The target is minor tail protein Z, from an unclassified member of the Caudoviricetes.

Target sequence: MSVTVNLDEIIKKLPTEKEARLAASRAINRASQSSRTQATKEVRKDYIIKAGRVNSIAKVRRSNSSNLEAEVNWSGEMIPLHEFRVKPKKQNNSKRRRPQVQAQISKKSGYATYKGTYIGSSGFVWKRKTVKRLPVRAILGPAVAHLLNADAVKQRIMDRAEEILDKRLEHEINRMLSK

Starting binder: MTELEKEEKEILKEALEEVKENFAWAKEELPREKFKNYIKEELKAILKDSYGYSPERINSILDKFEDLIEEAYE

Predicted structure:
């Protein structure tokens, strides 16, 4: 019995460096986007905030054929309170009797009352720094980075990124070999 | 359809799958015109960064396969 292996067909299917770098870039970018999506899901499990806002706080740097590195960075910037669940959504600040500002940040907590605050025209919850009308400060809730700080959450995000990277690399290899 | 156009169509389908997986929130949270614009810009970014296409070729692909993109807006 004899076995013949023809390497010419295999060599023709090998990618160029440019093709390999683009394929790697595609897999890396897909994995990085999936990690951002997973992080947003993790935050929204427990916190009352729009998905688009959580996604926008994540700064994404995509890879390309010239730089095979992607990065997703969640800033330490604290989220204005009104981006969580706030009531009332609007106030008439010229009225003598207006409802107290209340907010619910976590799904598991109830509303908390924010005494000495008011809702501006932009929707921000404001409080005076002094007895004078100005300056004022915005009331801030937690940062996304803080909400993602649990080890189990970080592990689930990393597991998702690795899962997608492996799947996409396999996909890209199969595409190159089926040319 | 040419082999080049078949490849472009398959690549666009893959990019649309990525957009659907990672940007589903946009359909729920954005007005329809902002949603369409957001999706189109993400497609352009994917085709540029992950597939290395020029802006001119990207616009050509989006114009050629407009029906496929319109289905994704649904």
């Amino acid at each position: 019995m004899s076995v013949t292996v023809n390497l010419d067909e295999i060599i023709k299917k090998l990618p160029t460096e440019k093709e390999a770098r683009l394929a790697a870039s595609r897999a890396i970018n897909r994995a990085s986007q999936s990690s951002r999506t997973q992080a947003t899901k993790e935050v929204r499990k427990d916190y009352i905030i729009k998905a688009g806002r959580v996604n926008s706080i994540a700064k994404v740097r995509r890879s390309n054929s010239s730089n095979l590195e992607a990065e997703v960075n969640w800033s330490g910037e604290m989220i204005p309170l009104h981006e969580f669940r706030v009531k009332p959504k609007k106030q008439n600040n010229s009225k003598r009797r207006r409802p107290q500002v209340q907010a619910q940040i976590s799904k598991k907590s109830g509303y908390a009352t924010y005494k000495g605050t008011y809702i501006g025209s932009s929707g921000f919850v404001w409080k005076r720094k002094t007895v004078k009308r100005l300056p004022v400060r915005a009331i801030l809730g937690p940062a996304v980075a803080h909400l993602l700080n649990a080890d189990a959450v970080k592990q689930r995000i990393m597991d998702r990124a690795e899962e997608i990277l492996d799947k996409r690399l396999e996909h890209e290899i199969n595409r190159m070999l089926s040319k | 359809m040419t082999e080049l156009e078949k490849e472009e169509k398959e690549i666009l389908k893959e990019a649309l799958e990525e957009v659907k997986e990672n940007f589903a929130w946009a359909k729920e949270e954005l007005p329809r015109e902002k949603f369409k614009n957001y999706i189109k810009e993400e497609l352009k970014a994917i085709l540029k960064d992950s597939y290395g296409y020029s802006p001119e070729r990207i616009n050509s692909i989006l114009d050629k396969f407009e029906d496929l993109i319109e289905e994704a807006y649904e």

All structures and binding changes described here are a computational model's predictions, not experimental observations.

What does S50R do to the starting design? The variant is predicted to bind much more weakly. The binder's Ser50, on its second helix, rests against target Arg26, hydrogen-bonds to it through the backbone, and also hydrogen-bonds to target Asn29. With arginine there, no reliable binding arrangement emerges. A long, positive side chain probably suits neither the space nor the neighbouring charge. The starting design remains the incumbent, the best so far.

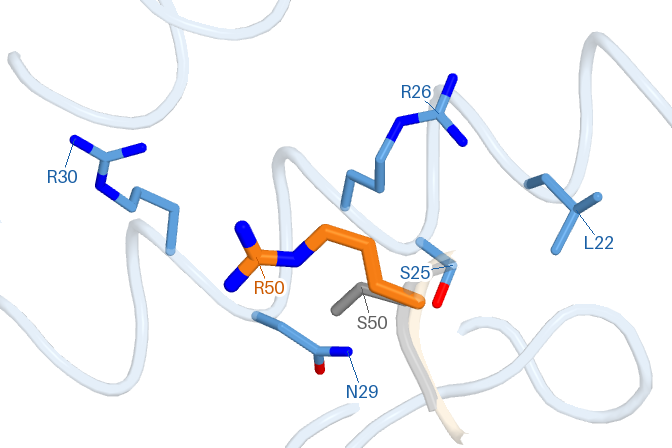
S50R, overlaid on the earlier design's pose, is shown with the old side chain in gray, the new one in orange and target residues, including Arg26 and Asn29, in blue. In every panel, a dashed line is a polar contact in that particular model; the discussion ignores those that don't recur across predictions.

How does the pair E17Q/Y51E fare? Predicted binding is far weaker, and neither substitution is kept. In the incumbent, Glu17 on the first helix only grazes target Arg30, while Tyr51 lies against target Arg26. The variant cannot be placed with confidence. An aromatic ring offers arginine a flat surface that glutamate lacks, so its removal is a plausible cause, though this trial cannot separate the two changes.

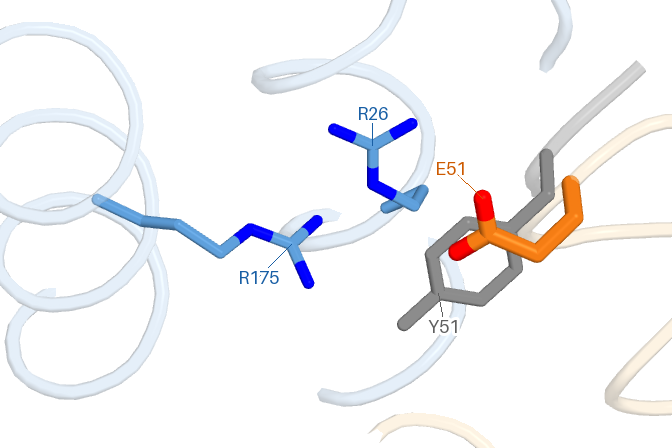
Y51E is shown with target Arg26 and Arg175.

What happens with N22Q, which lengthens a side chain by one carbon? This design is predicted to bind much more weakly and is set aside. Asn22, on the binder's first helix, sits against target Gln33 and hydrogen-bonds to target Thr37. Glutamine keeps the former contact but loses the hydrogen bond, and a new salt bridge from binder Glu21 to target Arg160 does not make up the difference. The amide apparently needs asparagine's reach.

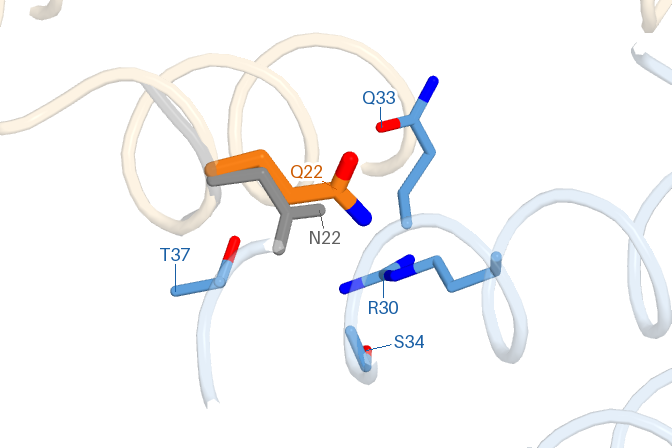
N22Q is shown with target Arg30, Gln33, Ser34 and Thr37.

And if the substitutions are E14D/S50D? The variant is predicted to bind more tightly, and it becomes the incumbent. On the first helix, Glu14 formed salt bridges with target Arg168 and Arg175 and hydrogen-bonded to His171, but lay near the target's like-charged Glu172. Asp14 bridges target Arg30 and Arg168 instead, without that close approach. Asp50 preserves serine's contacts and adds a salt bridge to target Arg62. Short acids seem to suit these basic surroundings, although neither can claim the gain alone.

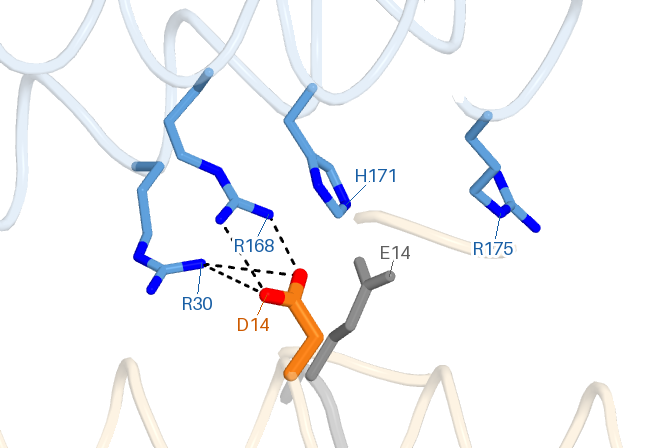
E14D is shown with target Arg30, Arg168, His171 and Arg175.

Where does E7A/D14F/D50E lead? To a design predicted to bind far more weakly than the incumbent, which stays. The binder's Glu7 pairs with target Arg175 and Lys179, and Asp14 with target Arg30 and Arg168; alanine and phenylalanine can form no such salt bridges. Glu50 retains its charge but is longer than aspartate. The variant's position on the target is uncertain, so blaming the lost charges is only an inference.

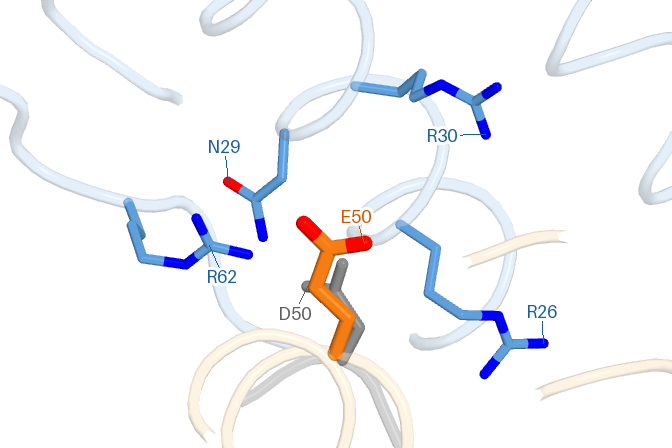
D50E, overlaid on the earlier design's pose, is shown with target Arg26, Asn29, Arg30 and Arg62.

What about F23M/Y51F? These too are predicted to make binding much weaker, and they are dropped. The binder's Phe23 brushes target Gln33, Arg36 and Asn55, whereas methionine brushes only Arg36. Phe51 still lies against target Arg26, as tyrosine did. Elsewhere, binder Asp49 loses its packing and salt bridge with target Arg62, and Asp50 loses its hydrogen bond to target Asn29. Either substitution might have shifted the way the second helix sits.

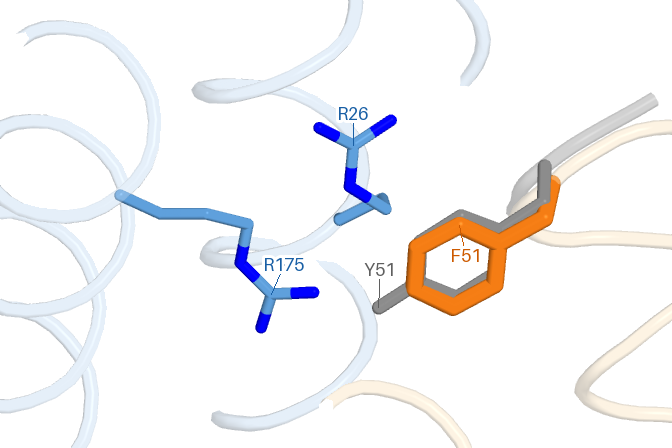
Y51F is shown with target Arg26 and Arg175.

What should we expect from E7W/D14R? The model predicts far weaker binding, so the incumbent is unchanged. Both of the binder's acids had salt-bridge partners on the target. Tryptophan removes the charge facing Arg175 and Lys179, and arginine reverses the one facing Arg30 and Arg168. No dependable arrangement of the complex is found, as might be expected when attraction gives way to bulk and repulsion.

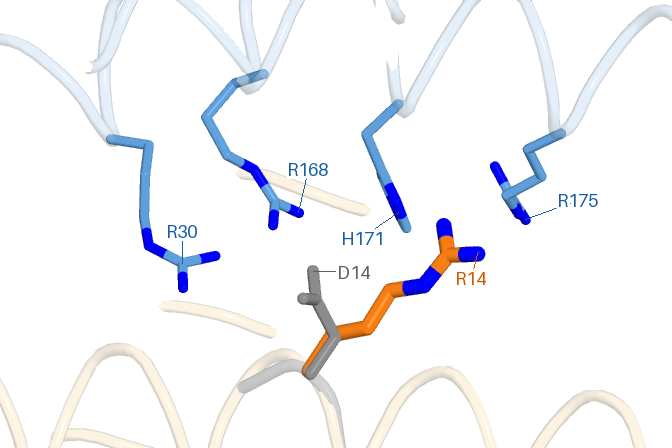
D14R, overlaid on the earlier design's pose, is shown with target Arg30, Arg168, His171 and Arg175.

How does E21D compare? It is predicted to bind much more weakly and is not retained. In the incumbent, Glu21 extends from the first helix to form a salt bridge with target Arg160. Aspartate has the same charge but makes only a glancing contact with target Thr37. Binder Glu18 picks up a salt bridge to target Arg30, without rescuing the design. Position 21 seems to need glutamate's length to reach a partner.

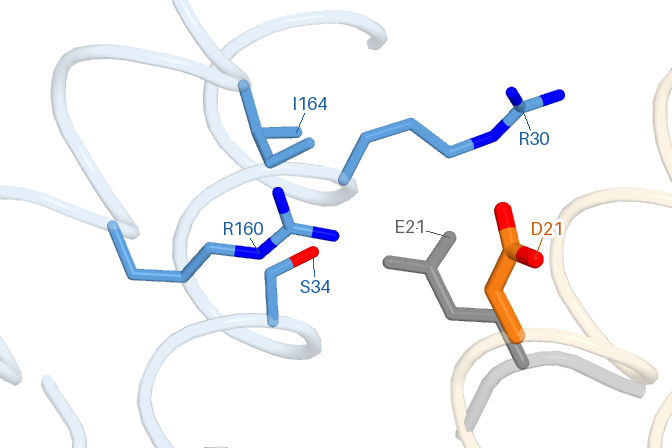
E21D is shown with target Arg30, Ser34, Arg160 and Ile164.

What is the effect of E17K/E18D/D49Y? The variant is predicted to bind about as tightly as the incumbent, which keeps its place. Lys17 gives up a marginal contact with target Arg30, while Asp18 rests against that arginine as glutamate did. Tyr49 still leans on target Arg62, but the salt bridges to it from binder positions 49 and 50 both disappear. The contacts do not explain why this costs so little; gains and losses may cancel.

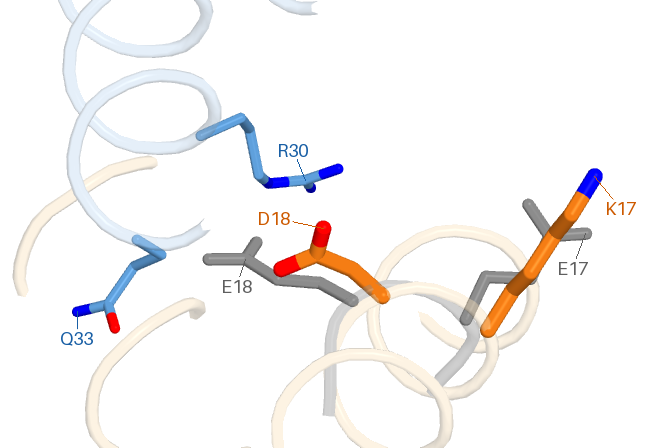
E18D and E17K are shown with target Arg30 and Gln33.

How does the binder respond to E18H/N22G/D50E? It is predicted to bind far more weakly, and all three are discarded. His18 stays against target Arg30 and adds a hydrogen bond to target Gln33. Gly22, however, loses asparagine's packing with Gln33 and its hydrogen bond to target Thr37, and glycine also tends to destabilize helices. Glu50 keeps its hold on target Arg26, but loses the bond to Asn29 and trades Arg62 for Arg30 as its salt-bridge partner. Positions 22 and 50 are both reasonable suspects.

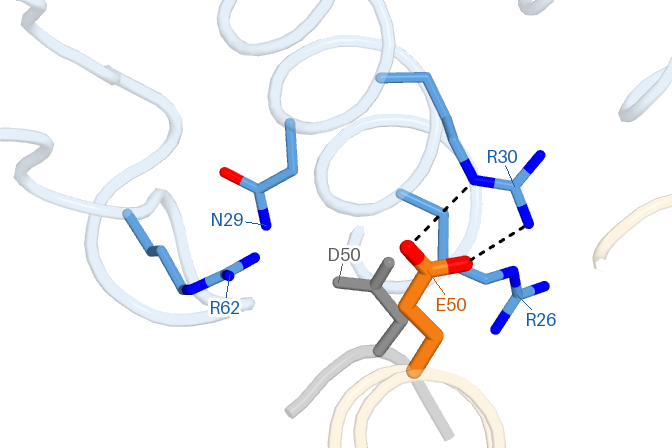
D50E is shown with target Arg26, Asn29, Arg30 and Arg62.

What does F23L do on its own? The prediction is much weaker binding, so phenylalanine stays. The binder's Phe23 has only light contacts with target Gln33, Arg36 and Asn55, and leucine makes no lasting contact at all. Yet the losses spread: binder Asn22 no longer hydrogen-bonds to target Thr37, and Asp49 parts from target Arg62. Asp49 also let go in the variant carrying Met23, which suggests that the ring helps hold both helices in position.

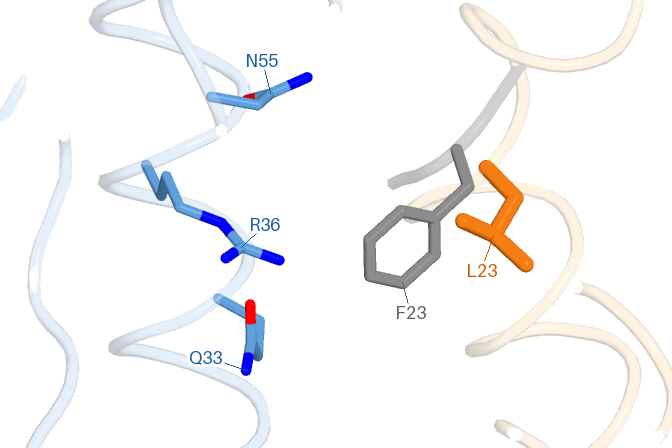
F23L is shown with target Gln33, Arg36 and Asn55.

And what of N22Y? This variant is predicted to bind far more weakly and is left behind. A large ring replaces the small binder amide that met target Gln33 and Thr37, and the model cannot settle on how the proteins fit together. Taken with the glutamine and glycine variants, this points to a site that needs both asparagine's size and its hydrogen bonding.

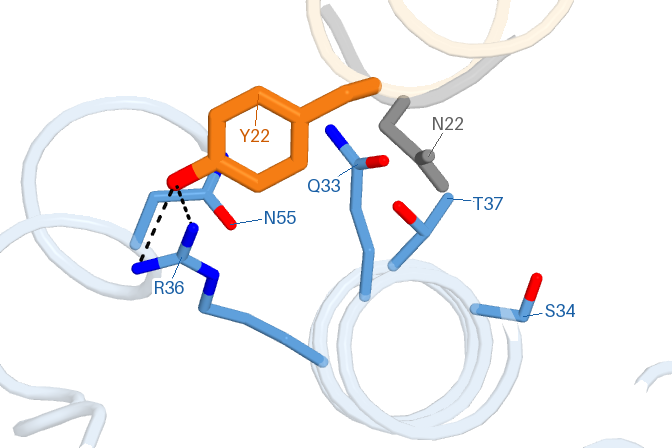
N22Y is shown with target Gln33, Ser34, Arg36, Thr37 and Asn55.

What comes of Y51W? The design is predicted to bind more tightly and takes over as the incumbent. The binder's Tyr51 lay against target Arg26; tryptophan keeps that contact and also reaches target Arg175. Its broader, electron-rich ring is well suited to arginine side chains and probably earns the gain by spanning both. Here the credit belongs to a single substitution.

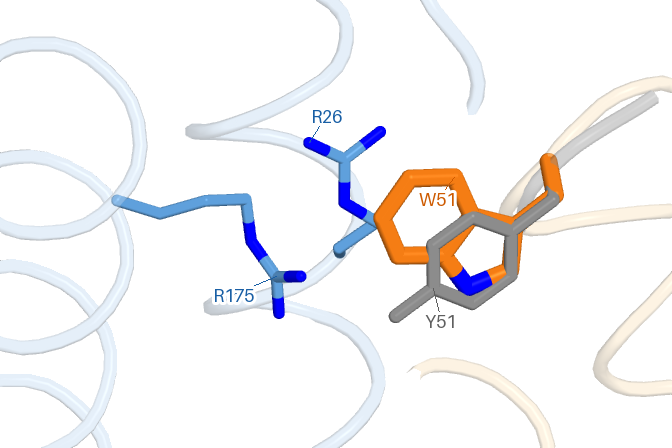
Y51W is shown with target Arg26 and Arg175.

With that change in place, how does D50K fare? Binding is predicted to be much weaker, and aspartate is retained. In this incumbent, Asp50 nestles against target Arg26, with a backbone hydrogen bond to it and another hydrogen bond to target Asn29. Lysine leaves the complex without a trustworthy structure, as arginine did. The likely lesson is that long, positive side chains do not belong here.

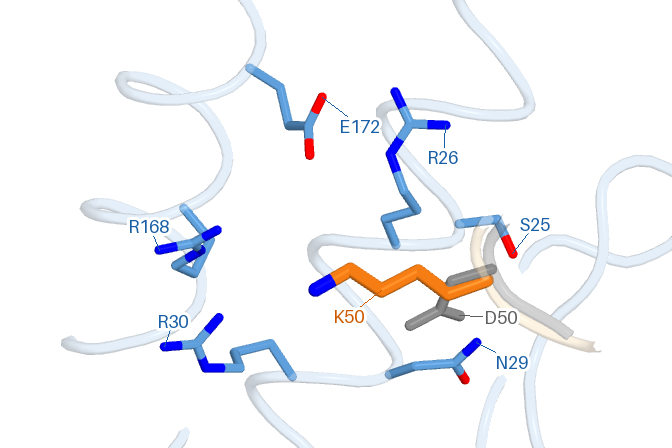
D50K, overlaid on the earlier design's pose, is shown with target Ser25, Arg26, Asn29 and Arg30.

What happens when E18D/E29D shortens two acids on the first helix? The variant is predicted to bind much more weakly, and the incumbent stands. Asp18 adds a salt bridge to its packing against target Arg30, and binder Asn22 gains a backbone hydrogen bond with target Thr37. Asp29 still hydrogen-bonds to the backbone of target Ala51 and Gly52, but loses glutamate's packing against target Lys50 and Ala51. That loss makes E29D the likelier cause, though it is not tested alone.

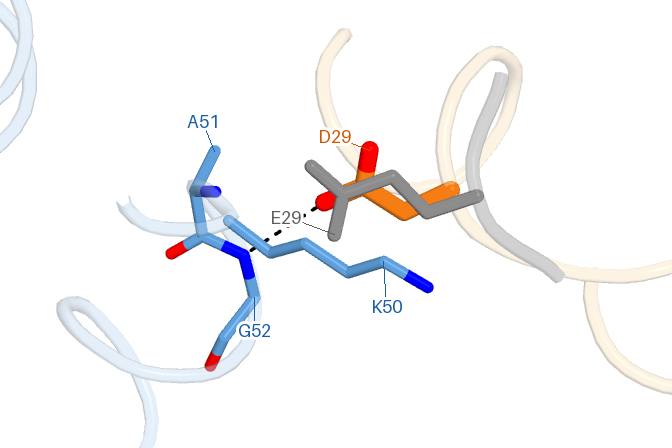
E29D is shown with target Lys50, Ala51 and Gly52.

What does I11A/E17Q/E18D bring? This design is predicted to bind more tightly and becomes the incumbent. Ala11 and Gln17 give up faint contacts with target Arg175 and Arg30, respectively, while Asp18 again both rests against Arg30 and forms a salt bridge with it. Elsewhere on the binder, Glu10 gains a salt bridge to target Arg175, Asp14 a backbone hydrogen bond with Arg30, and Phe23 firmer contact with target Gln33. The first helix may be better seated, but no one substitution can be credited.

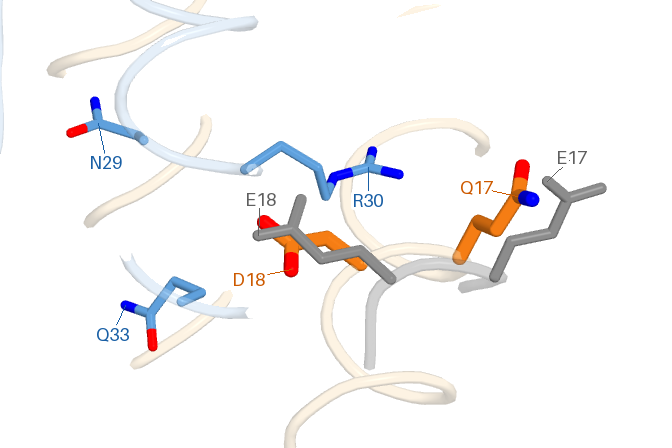
E18D and E17Q are shown with target Asn29, Arg30 and Gln33.

That design is the best overall. It carries I11A/E14D/E17Q/E18D/S50D/Y51W and is predicted to bind far more tightly than the start, with a confidently modelled interface.

Final binder: MTELEKEEKEALKDALQDVKENFAWAKEELPREKFKNYIKEELKAILKDDWGYSPERINSILDKFEDLIEEAYE

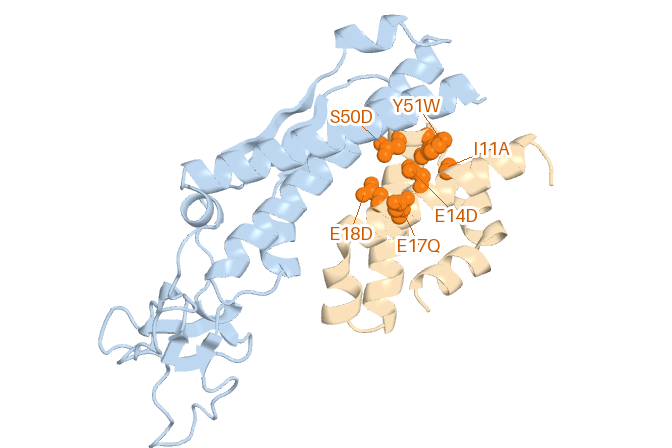
The final complex is shown with the target in pale blue, the binder in pale orange and the side chains that differ from the start as orange spheres.

So what does this target want from a binder? The predictions favor acids of the right length facing its arginines. In the final design, Glu10 meets target Arg175, Asp14 meets Arg30 and Arg168, and Asp18 and Glu21 also meet Arg30. Further along the first helix, the predictions favor asparagine at position 22 for target Gln33 and Thr37, and phenylalanine at 23 beside Gln33 and Arg36. Binder Trp25, never varied, and Glu29 cover the target around Ala51 and Gly52.

On the second helix, they favor aspartate at position 50, by target Arg26, Asn29 and Arg62, and tryptophan at 51, against Arg26 and Arg175. Binder Asp49 also pairs with Arg62, though its charge appears less essential.

The predictions argue against positive side chains at position 50, resizing Asn22, shortening Glu21 and replacing Phe23 with leucine. On the less direct evidence of combined substitutions, they also discourage removing the acids at 7 and 14, shortening Glu29 and lengthening Asp50.